# Reading an Antibody Interface on a Polyketide Cyclase-Like Protein

The target is a polyketide cyclase/dehydrase/lipid transport protein from Actinomycetes; the sequence shown may be one domain of it. Everything here is computed, not measured: a structure prediction model scores each interface, and that score, not an assay, settles each outcome.

Target sequence: MRSVVVCGPRGDEDVWDRYVRPARWPEWSPQIRSVDYPAETLAASTSGIVHGPAGLRVEFEVLDVVEQAAVRSWSWSVSAAGLRMHLRHTVEAAGTGTKTGLTVSGFAPAVLGYLPIARLALHRLVS

Starting antibody, VH then VL: VH: EVQLQQSGAELVKPGASVKLSCTASGFTDKSYRIHWVKQRPEQGLEWIGRISPLFGIIRYDPKFQGKATITADTSSNSAYLQVSSLTSEDTAVYYCARLNIKTNAMDYWGQGTSVTVSS VL: DIQMTQTTSSLSASLGDRVTISCRASQDISKLLNWYQQKPDGTVKLLIYYTSKLQSGVPSRFSGSGSGTDYSLTISNLEQEDVATYFCQQGYNQVVTFGGGTKLEIK

Modelled complex:
């Protein structure tokens, strides 16, 4: 299990909106080209597909979405080529900006390889 | 060519258990969720639970917790429903259905398995 | 649990009619609402997913609408093959629930 924390100046309501609207994921996550997902916003127990560069296909299932709390959070399970990860995201206000957290667990080589990419994406998320 | 084939009808005694099967064929998507749905005679559809074998996720309606057990065998593309401590309330048709991960809807249903519990 | 209510349990209409079947959720389900058709022989098919999106192979005379807690299925130009029971189903939370069903008959 590995954790990343990134802070930035973007307001926490917009950061949360960027998280819970999969159509917005390509705006801040450089590895995401598009998302197959039927709803506008994330809901627990729903699933979808992330499409990345070079035909990368990541299947996912949303586990929970907690919006009515001081620290908002959501979590999901992802799989690419049978390699699984579980991710939990947090969002909280930090002054006029945002503090984001990410906890990743699963197959250790996949987790370790993902962390640098995740840190870059989170920096873009909050900028 | 996409099919969910369910096991045949069961006539069972009260107090026994029954294990029903649902075998998928023709699916190109390896990540699938299998849902189990109960329908008593002349009644509506009642969700029992689901399994997502790829992610190791199993969920039940609380009413079936301890009554129903859902398992899967990915090597045979099969899911199973076991119903224990059978009573007359368990007499029903049991459906399996595949949830499409893109649409989040049950787009293919099995033909149903009739279970009759009689003394 | 999210309760799904179909207040009309049985509906009788004539060939060519336009019929509307209602479904109400006990809370906002963010349009995560599907419609299924169960034929008299027990065969179940998906008609509509995510409130209004038509499943492949389903005739365009079927349509869905709604938001929040209130949803409907509309069948225009009713045909004999539409004799069935229609169920709504919410997919918003961990526990899936169906409406009680609306049985459609042709008089």

Residues are numbered sequentially along each chain. In the starting model, VH does most of the work. Its R33 and R50 form salt bridges with target E61, while F55 lies across a strand surface from E59 to E61 and S77 to S79. In CDR-H3, I101 packs on S47, I49 and E59, and K102 pairs with D36. VL covers the edge: L32 touches T46, Y50 and Y92 rest near P38, A39 and A43, and Q94 hydrogen-bonds to S45. One awkward spot is VH D29, which sits close to E59, a like charge.

## The VL edge and the tip of CDR-H3

What happens in trial 1, when VL L32V trims a side chain in CDR-L1? It is predicted to be severely damaging, so L32 stays. L32 packs on target T46, and the model finds no dependable placement for the valine version. Valine is smaller and may fill the space less well, though one modest contact hardly explains so large a drop.

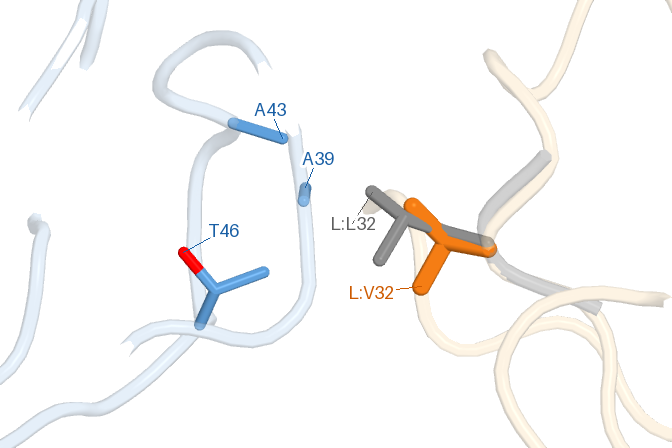
VL L32V near target A39, A43 and T46, with the old side chain gray, the new one orange and the target's residues blue. Only one of the repeated predictions is pictured each time, with dashes for its possible hydrogen bonds; a bond that most other predictions lack is treated as absent in the text.

Trial 2 pairs VH K102F in CDR-H3 with VL Q94T in CDR-L3. Does the pair help? It is superior by the score, and both replacements are carried forward. K102 gives up its salt bridge with D36, but F102 packs on D36 and I49; an aromatic ring plausibly suits the greasy side chain of I49. T94 keeps the hydrogen bond to S45 and loses the one to the backbone of L63. The two effects cannot be separated.

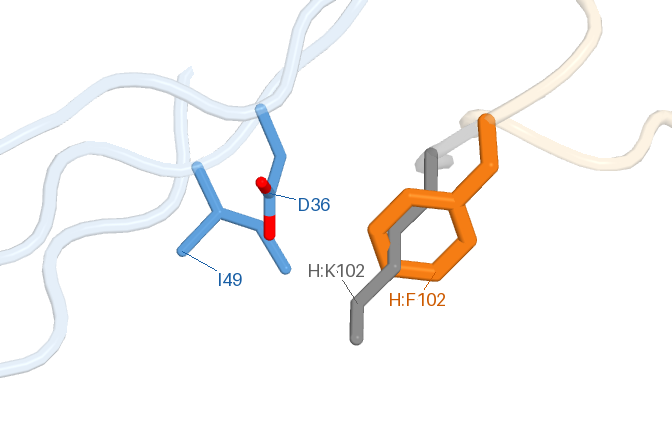
VH K102F beside target D36 and I49.

## The VH loops over the strands

Can VH R33 in CDR-H1 become leucine, R33L, in trial 3? Predicted affinity decreases sharply, and R33 is kept. In the best design so far, R33 forms a salt bridge with E61 and hydrogen bonds to S47 and to the backbone of S45. Leucine has no charge or polar group to replace these, which probably explains the loss. The model offers no trustworthy pose for the variant.

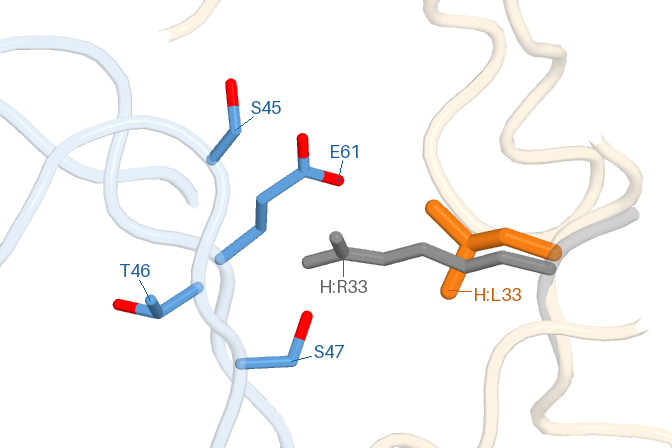
VH R33L near target S45, T46, S47 and E61.

Trial 4 joins VH I57R in CDR-H2 to VH T103E in CDR-H3. How do two new charges fare? The pair falls far behind in the prediction and is set aside. I57 packs on E61, while T103 only grazes P38. An arginine near E61 might look attractive on charge alone, yet the variant has no reliable pose, so the contacts do not explain the failure or say which replacement causes it.

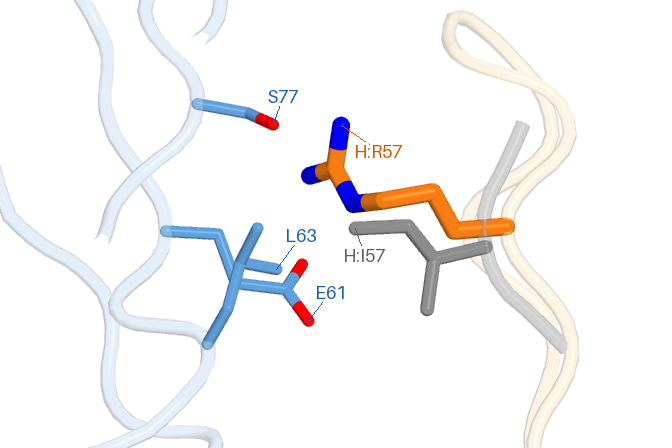
VH I57R laid onto the earlier design's pose, near target E61, L63 and S77.

What if two aromatic residues both become leucine in trial 5, VH F55L and VL Y92L? The result is far inferior by the score, and the best design so far is unchanged. F55 spans E59, F60, E61 and S77 to S79, whereas Y92 packs only on A43. Leucine lacks the broad, flat ring, a likely handicap at F55, but the pairing leaves the blame shared. No confident new placement emerges.

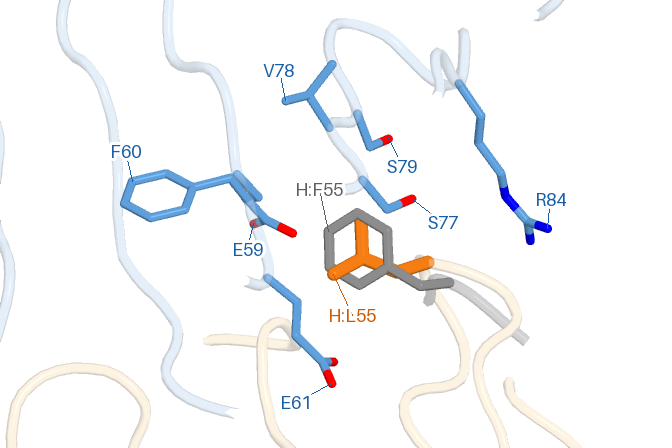
VH F55L near target E59, F60, E61, S77, V78, S79 and R84.

## CDR-H1 beside E59

Trial 6 brings VH S31Y in CDR-H1 and VL T51A in CDR-L2. Is this a gain? Yes: the pair comes out ahead in the prediction and is carried forward. S31 makes only slight contact with E59; Y31 packs on I49, R57 and E59 and hydrogen-bonds to R57. A larger side chain that is both aromatic and polar seems to suit this mixed patch. Position 51 has no steady target contact before or after, although T51A was not tested alone.

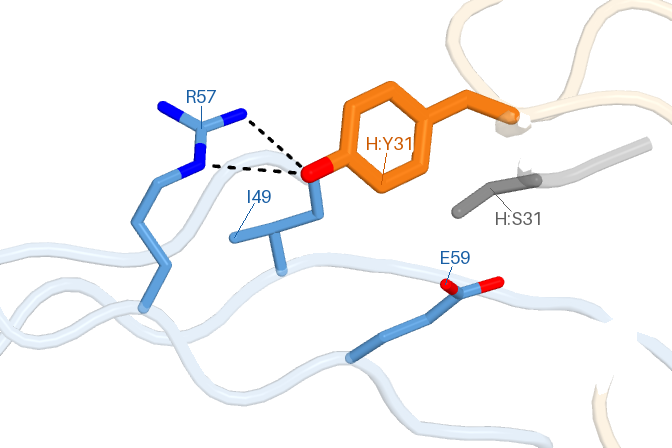
VH S31Y beside target I49, R57 and E59.

Next door, trial 7 combines VH K30L in CDR-H1 with VH S52G in CDR-H2. Would the interface accept both? It is predicted to be heavily damaged, so K30 and S52 remain. L30 does pack on E59, where K30 made only slight contact, but G52 loses the hydrogen bond from S52 to E61. L54 and F55 also lose their packing on E59, and F55 its packing on F60. Glycine has no side chain to hold E61, a probable part of the cost.

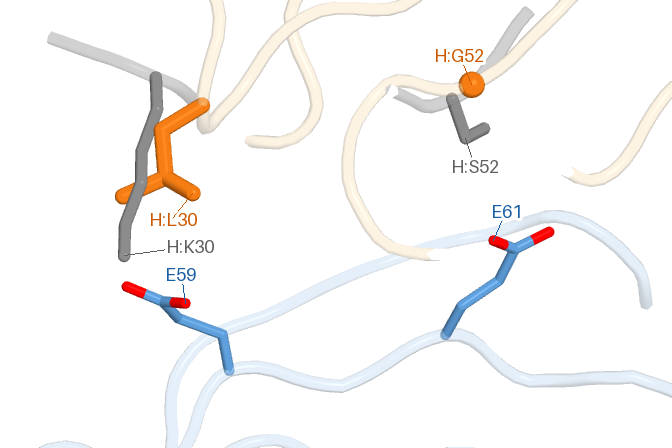
VH K30L and S52G near target E59 and E61.

## CDR-H3, CDR-H2 and the VL loops

Leucine and isoleucine are the same size, so is VH I101L in CDR-H3 a harmless swap in trial 8? Not by this score: it is far inferior, and I101 stays. I101 packs on S47 and I49. The leucine version has no dependable pose, and since greasiness and size barely change, the different branching is the likeliest culprit.

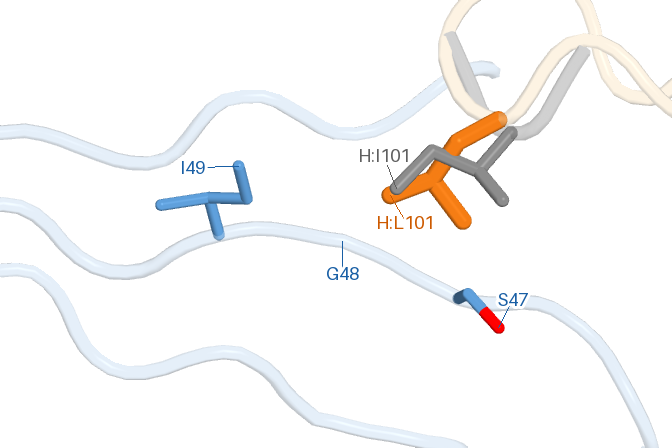
VH I101L laid onto the earlier design's pose, near target S47, G48 and I49.

In trial 9, CDR-H2 receives VH R50Y and VH F55D together. Does it cope? Predicted affinity decreases, though less drastically than in the trial just before, and neither replacement is kept. Y50 retains a hydrogen bond to E61 but not the salt bridge, and R50's hydrogen bond to the backbone of S45 disappears, though R33 gains one there. D55 gives up F55's wide packing and sits near E61, where two negative charges should repel. The shares remain unresolved.

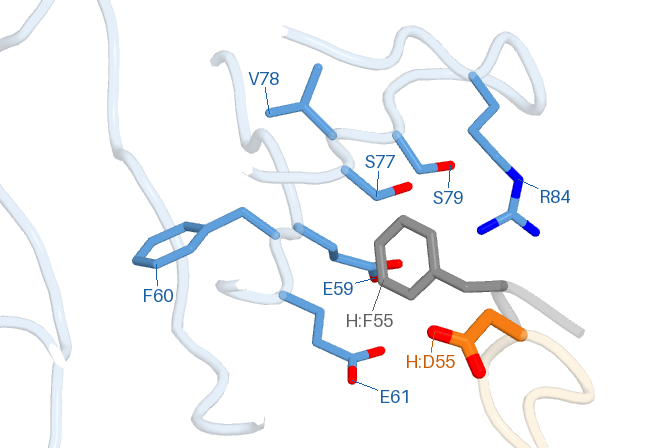
VH F55D near target E59, F60, E61, S77, V78, S79 and R84.

How does VL respond in trial 10 to Y50M in CDR-L2 with T94R in CDR-L3? Poorly: the pair is far inferior by the score, and Y50 and T94 are retained. R94 gains a salt bridge with D64 but loses T94's hydrogen bond to S45. M50 packs on P38 and A39 yet drops the hydrogen bond to the backbone of E40, which its side chain is poorly equipped to make. Evidently a new salt bridge does not guarantee a better score.

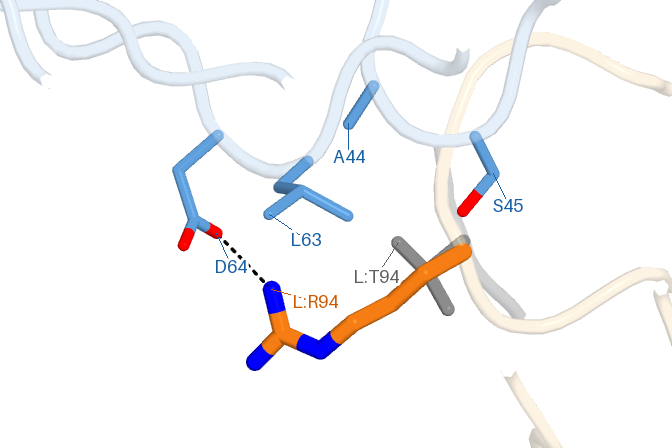
VL T94R near target A44, S45, L63 and D64.

Trial 11 sets VH R33Y alongside VH I101L. Can tyrosine do arginine's job here? The pair is predicted to be severely damaging, and the best design so far stands. R33 now bridges both E59 and E61 and hydrogen-bonds to S47; tyrosine cannot supply that positive charge. However, I101L already fails badly alone, so this trial does not isolate R33Y, and the variant's pose is unreliable.

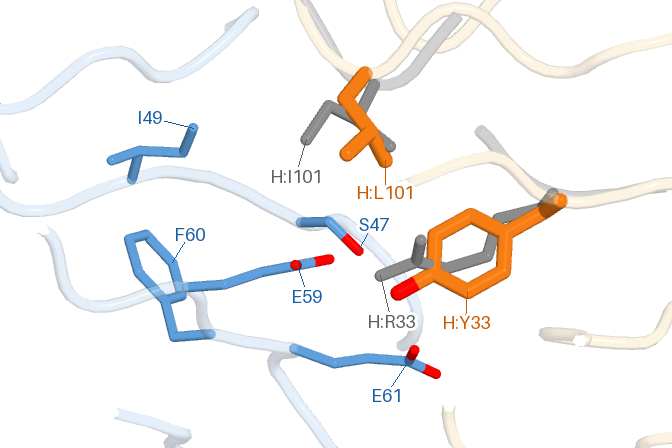
VH I101L and R33Y laid onto the earlier design's pose, near target S47, I49, E59, F60 and E61.

## CDR-H2 and its neighbours

What do VH L54I in CDR-H2 and VH T103P in CDR-H3 do together in trial 12? They come out far behind in the prediction, and both are dropped. L54 packs on E59, and T103 just reaches P38. Neither contact looks large enough to account for the result. Proline restricts the backbone and may disturb CDR-H3, but the model gives no firm pose, and neither replacement is isolated.

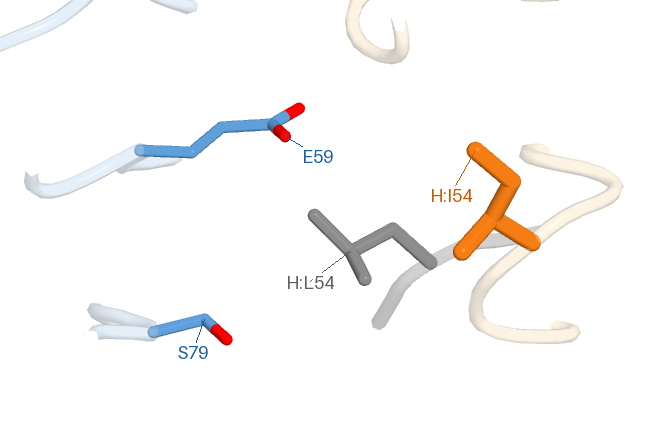
VH L54I laid onto the earlier design's pose, near target E59 and S79.

Trial 13 returns to two familiar positions with VH F55L and VH F102K. Is either ring expendable? Together the replacements cause a large predicted loss, so both phenylalanines stay. F55 covers E59 to E61 and S77 to S79; F102 packs on D36 and I49. Lysine could pair with D36 but offers no ring, and leucine covers less surface. With no confident pose, the damage cannot be divided between them.

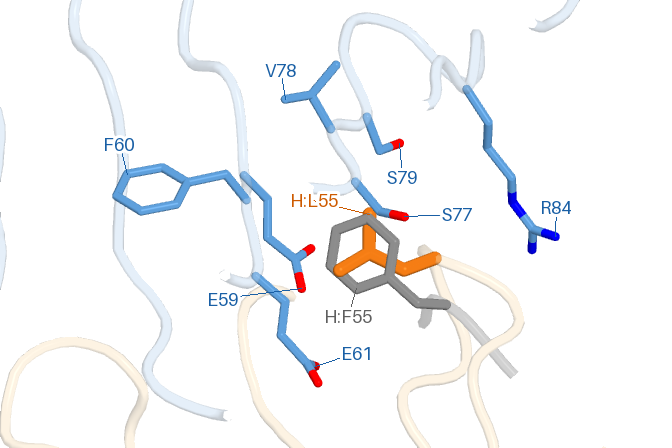
VH F55L near target E59, F60, E61, S77, V78, S79 and R84.

Should VH position 54 be greasy or polar? Trial 14 tests L54N alone. Asparagine is superior by the score and is carried forward. L54 only packs on E59; N54 packs there too and adds a hydrogen bond to E59, while its backbone hydrogen-bonds to R84. A polar side chain facing a charged one is a reasonable explanation, and here the gain belongs to a single replacement.

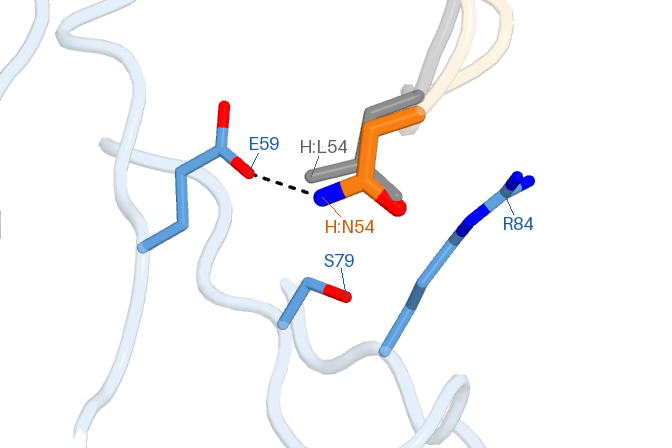
VH L54N near target E59, S79 and R84.

Does a different positive charge serve at VH position 50? Trial 15 pairs R50K with P53A, both in CDR-H2. The pair is predicted to be tolerated, scoring about the same, so the best design so far is retained. K50 preserves the salt bridge with E61 but loses the hydrogen bond to the backbone of S45 and the packing on S45. Position 53 only brushes R84 either way. Keeping the charge probably matters most.

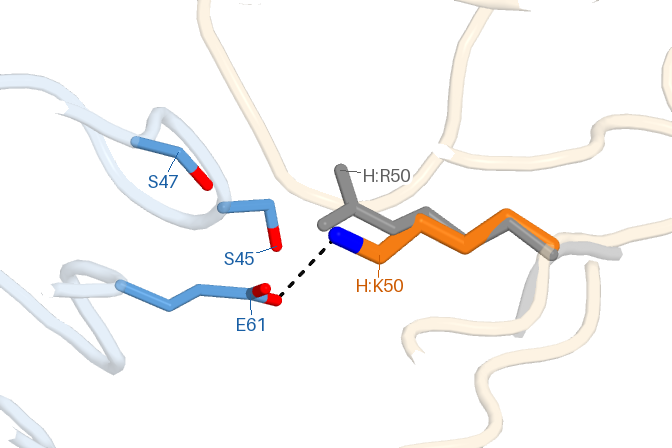
VH R50K near target S45, S47 and E61.

Trial 16 adds positive charge twice, with VH Y31R and VL Y50K. How does the prediction take it? Very badly: the pair is far inferior, and both tyrosines remain. Y31 packs on I49 and E59 and hydrogen-bonds to R57, so an arginine there may be repelled by R57. VL Y50 packs on A39 and hydrogen-bonds to the backbone of E40. The variant's pose is uncertain, and so is each replacement's share.

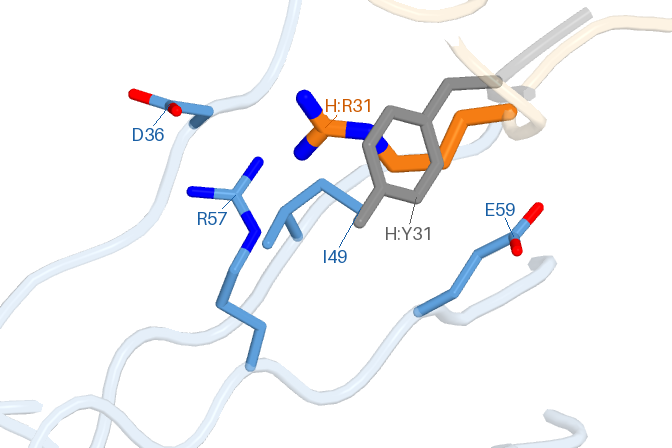
VH Y31R laid onto the earlier design's pose, near target D36, I49, R57 and E59.

Finally, what follows when VH N54L is joined by VH I101P in trial 17? Predicted affinity decreases greatly, and neither is adopted. N54L alone would simply restore the previous best design, a plain step down rather than a large one. Much of the loss therefore probably comes from I101P: I101 packs on S47, G48 and I49, and proline is a smaller, more rigid fit. No reliable pose shows the details.

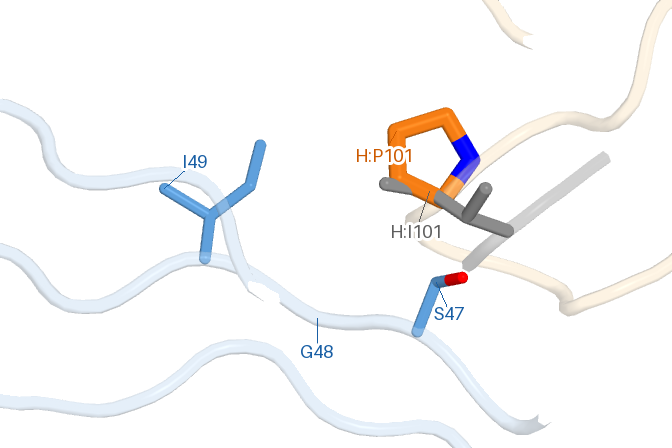
VH I101P near target S47, G48 and I49.

The overall best is the design from trial 14, far superior to the start by the score. It carries VH S31Y, L54N and K102F, with VL T51A and Q94T.

Final antibody, VH then VL: VH: EVQLQQSGAELVKPGASVKLSCTASGFTDKYYRIHWVKQRPEQGLEWIGRISPNFGIIRYDPKFQGKATITADTSSNSAYLQVSSLTSEDTAVYYCARLNIFTNAMDYWGQGTSVTVSS VL: DIQMTQTTSSLSASLGDRVTISCRASQDISKLLNWYQQKPDGTVKLLIYYASKLQSGVPSRFSGSGSGTDYSLTISNLEQEDVATYFCQQGYNTVVTFGGGTKLEIK

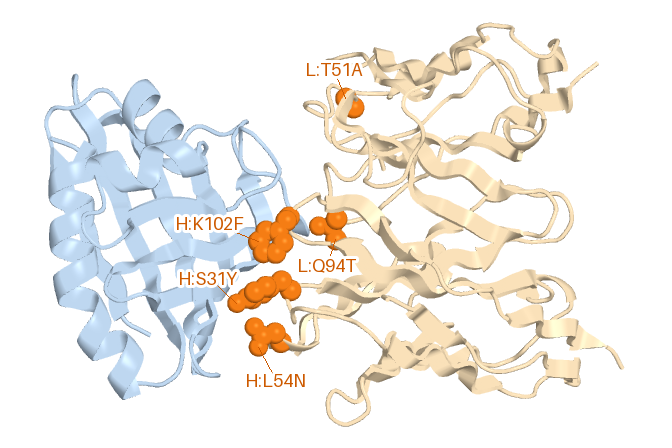
The whole final complex, target pale blue and binder pale orange, with side chains that differ from the start as orange spheres.

## What this target wants from a binder

The predictions favor positive charge facing E59 and E61. VH R33 is the clearest case, since leucine alone fails there; at VH 50, lysine is tolerated alongside P53A. Nearby, they favor asparagine over leucine at VH 54, and tyrosine at VH 31, although that gain arrived with VL T51A.

They also favor close-fitting greasy contacts. VH I101 suits the S47 to I49 stretch, and even leucine is heavily penalized. VH F55 looks important because three pairs that replace it all lose, but it was never tested alone. VH F102 beside D36 and I49 is supported only by paired trials. On VL, L32 is favored over valine, while Y50 and T94 are best kept on present evidence, again from pairs.

The predictions advise against removing charge opposite the glutamates, placing an acid at VH 55 near E61, or assuming that any added charge will help. Small changes of shape in CDR-H3 deserve particular caution.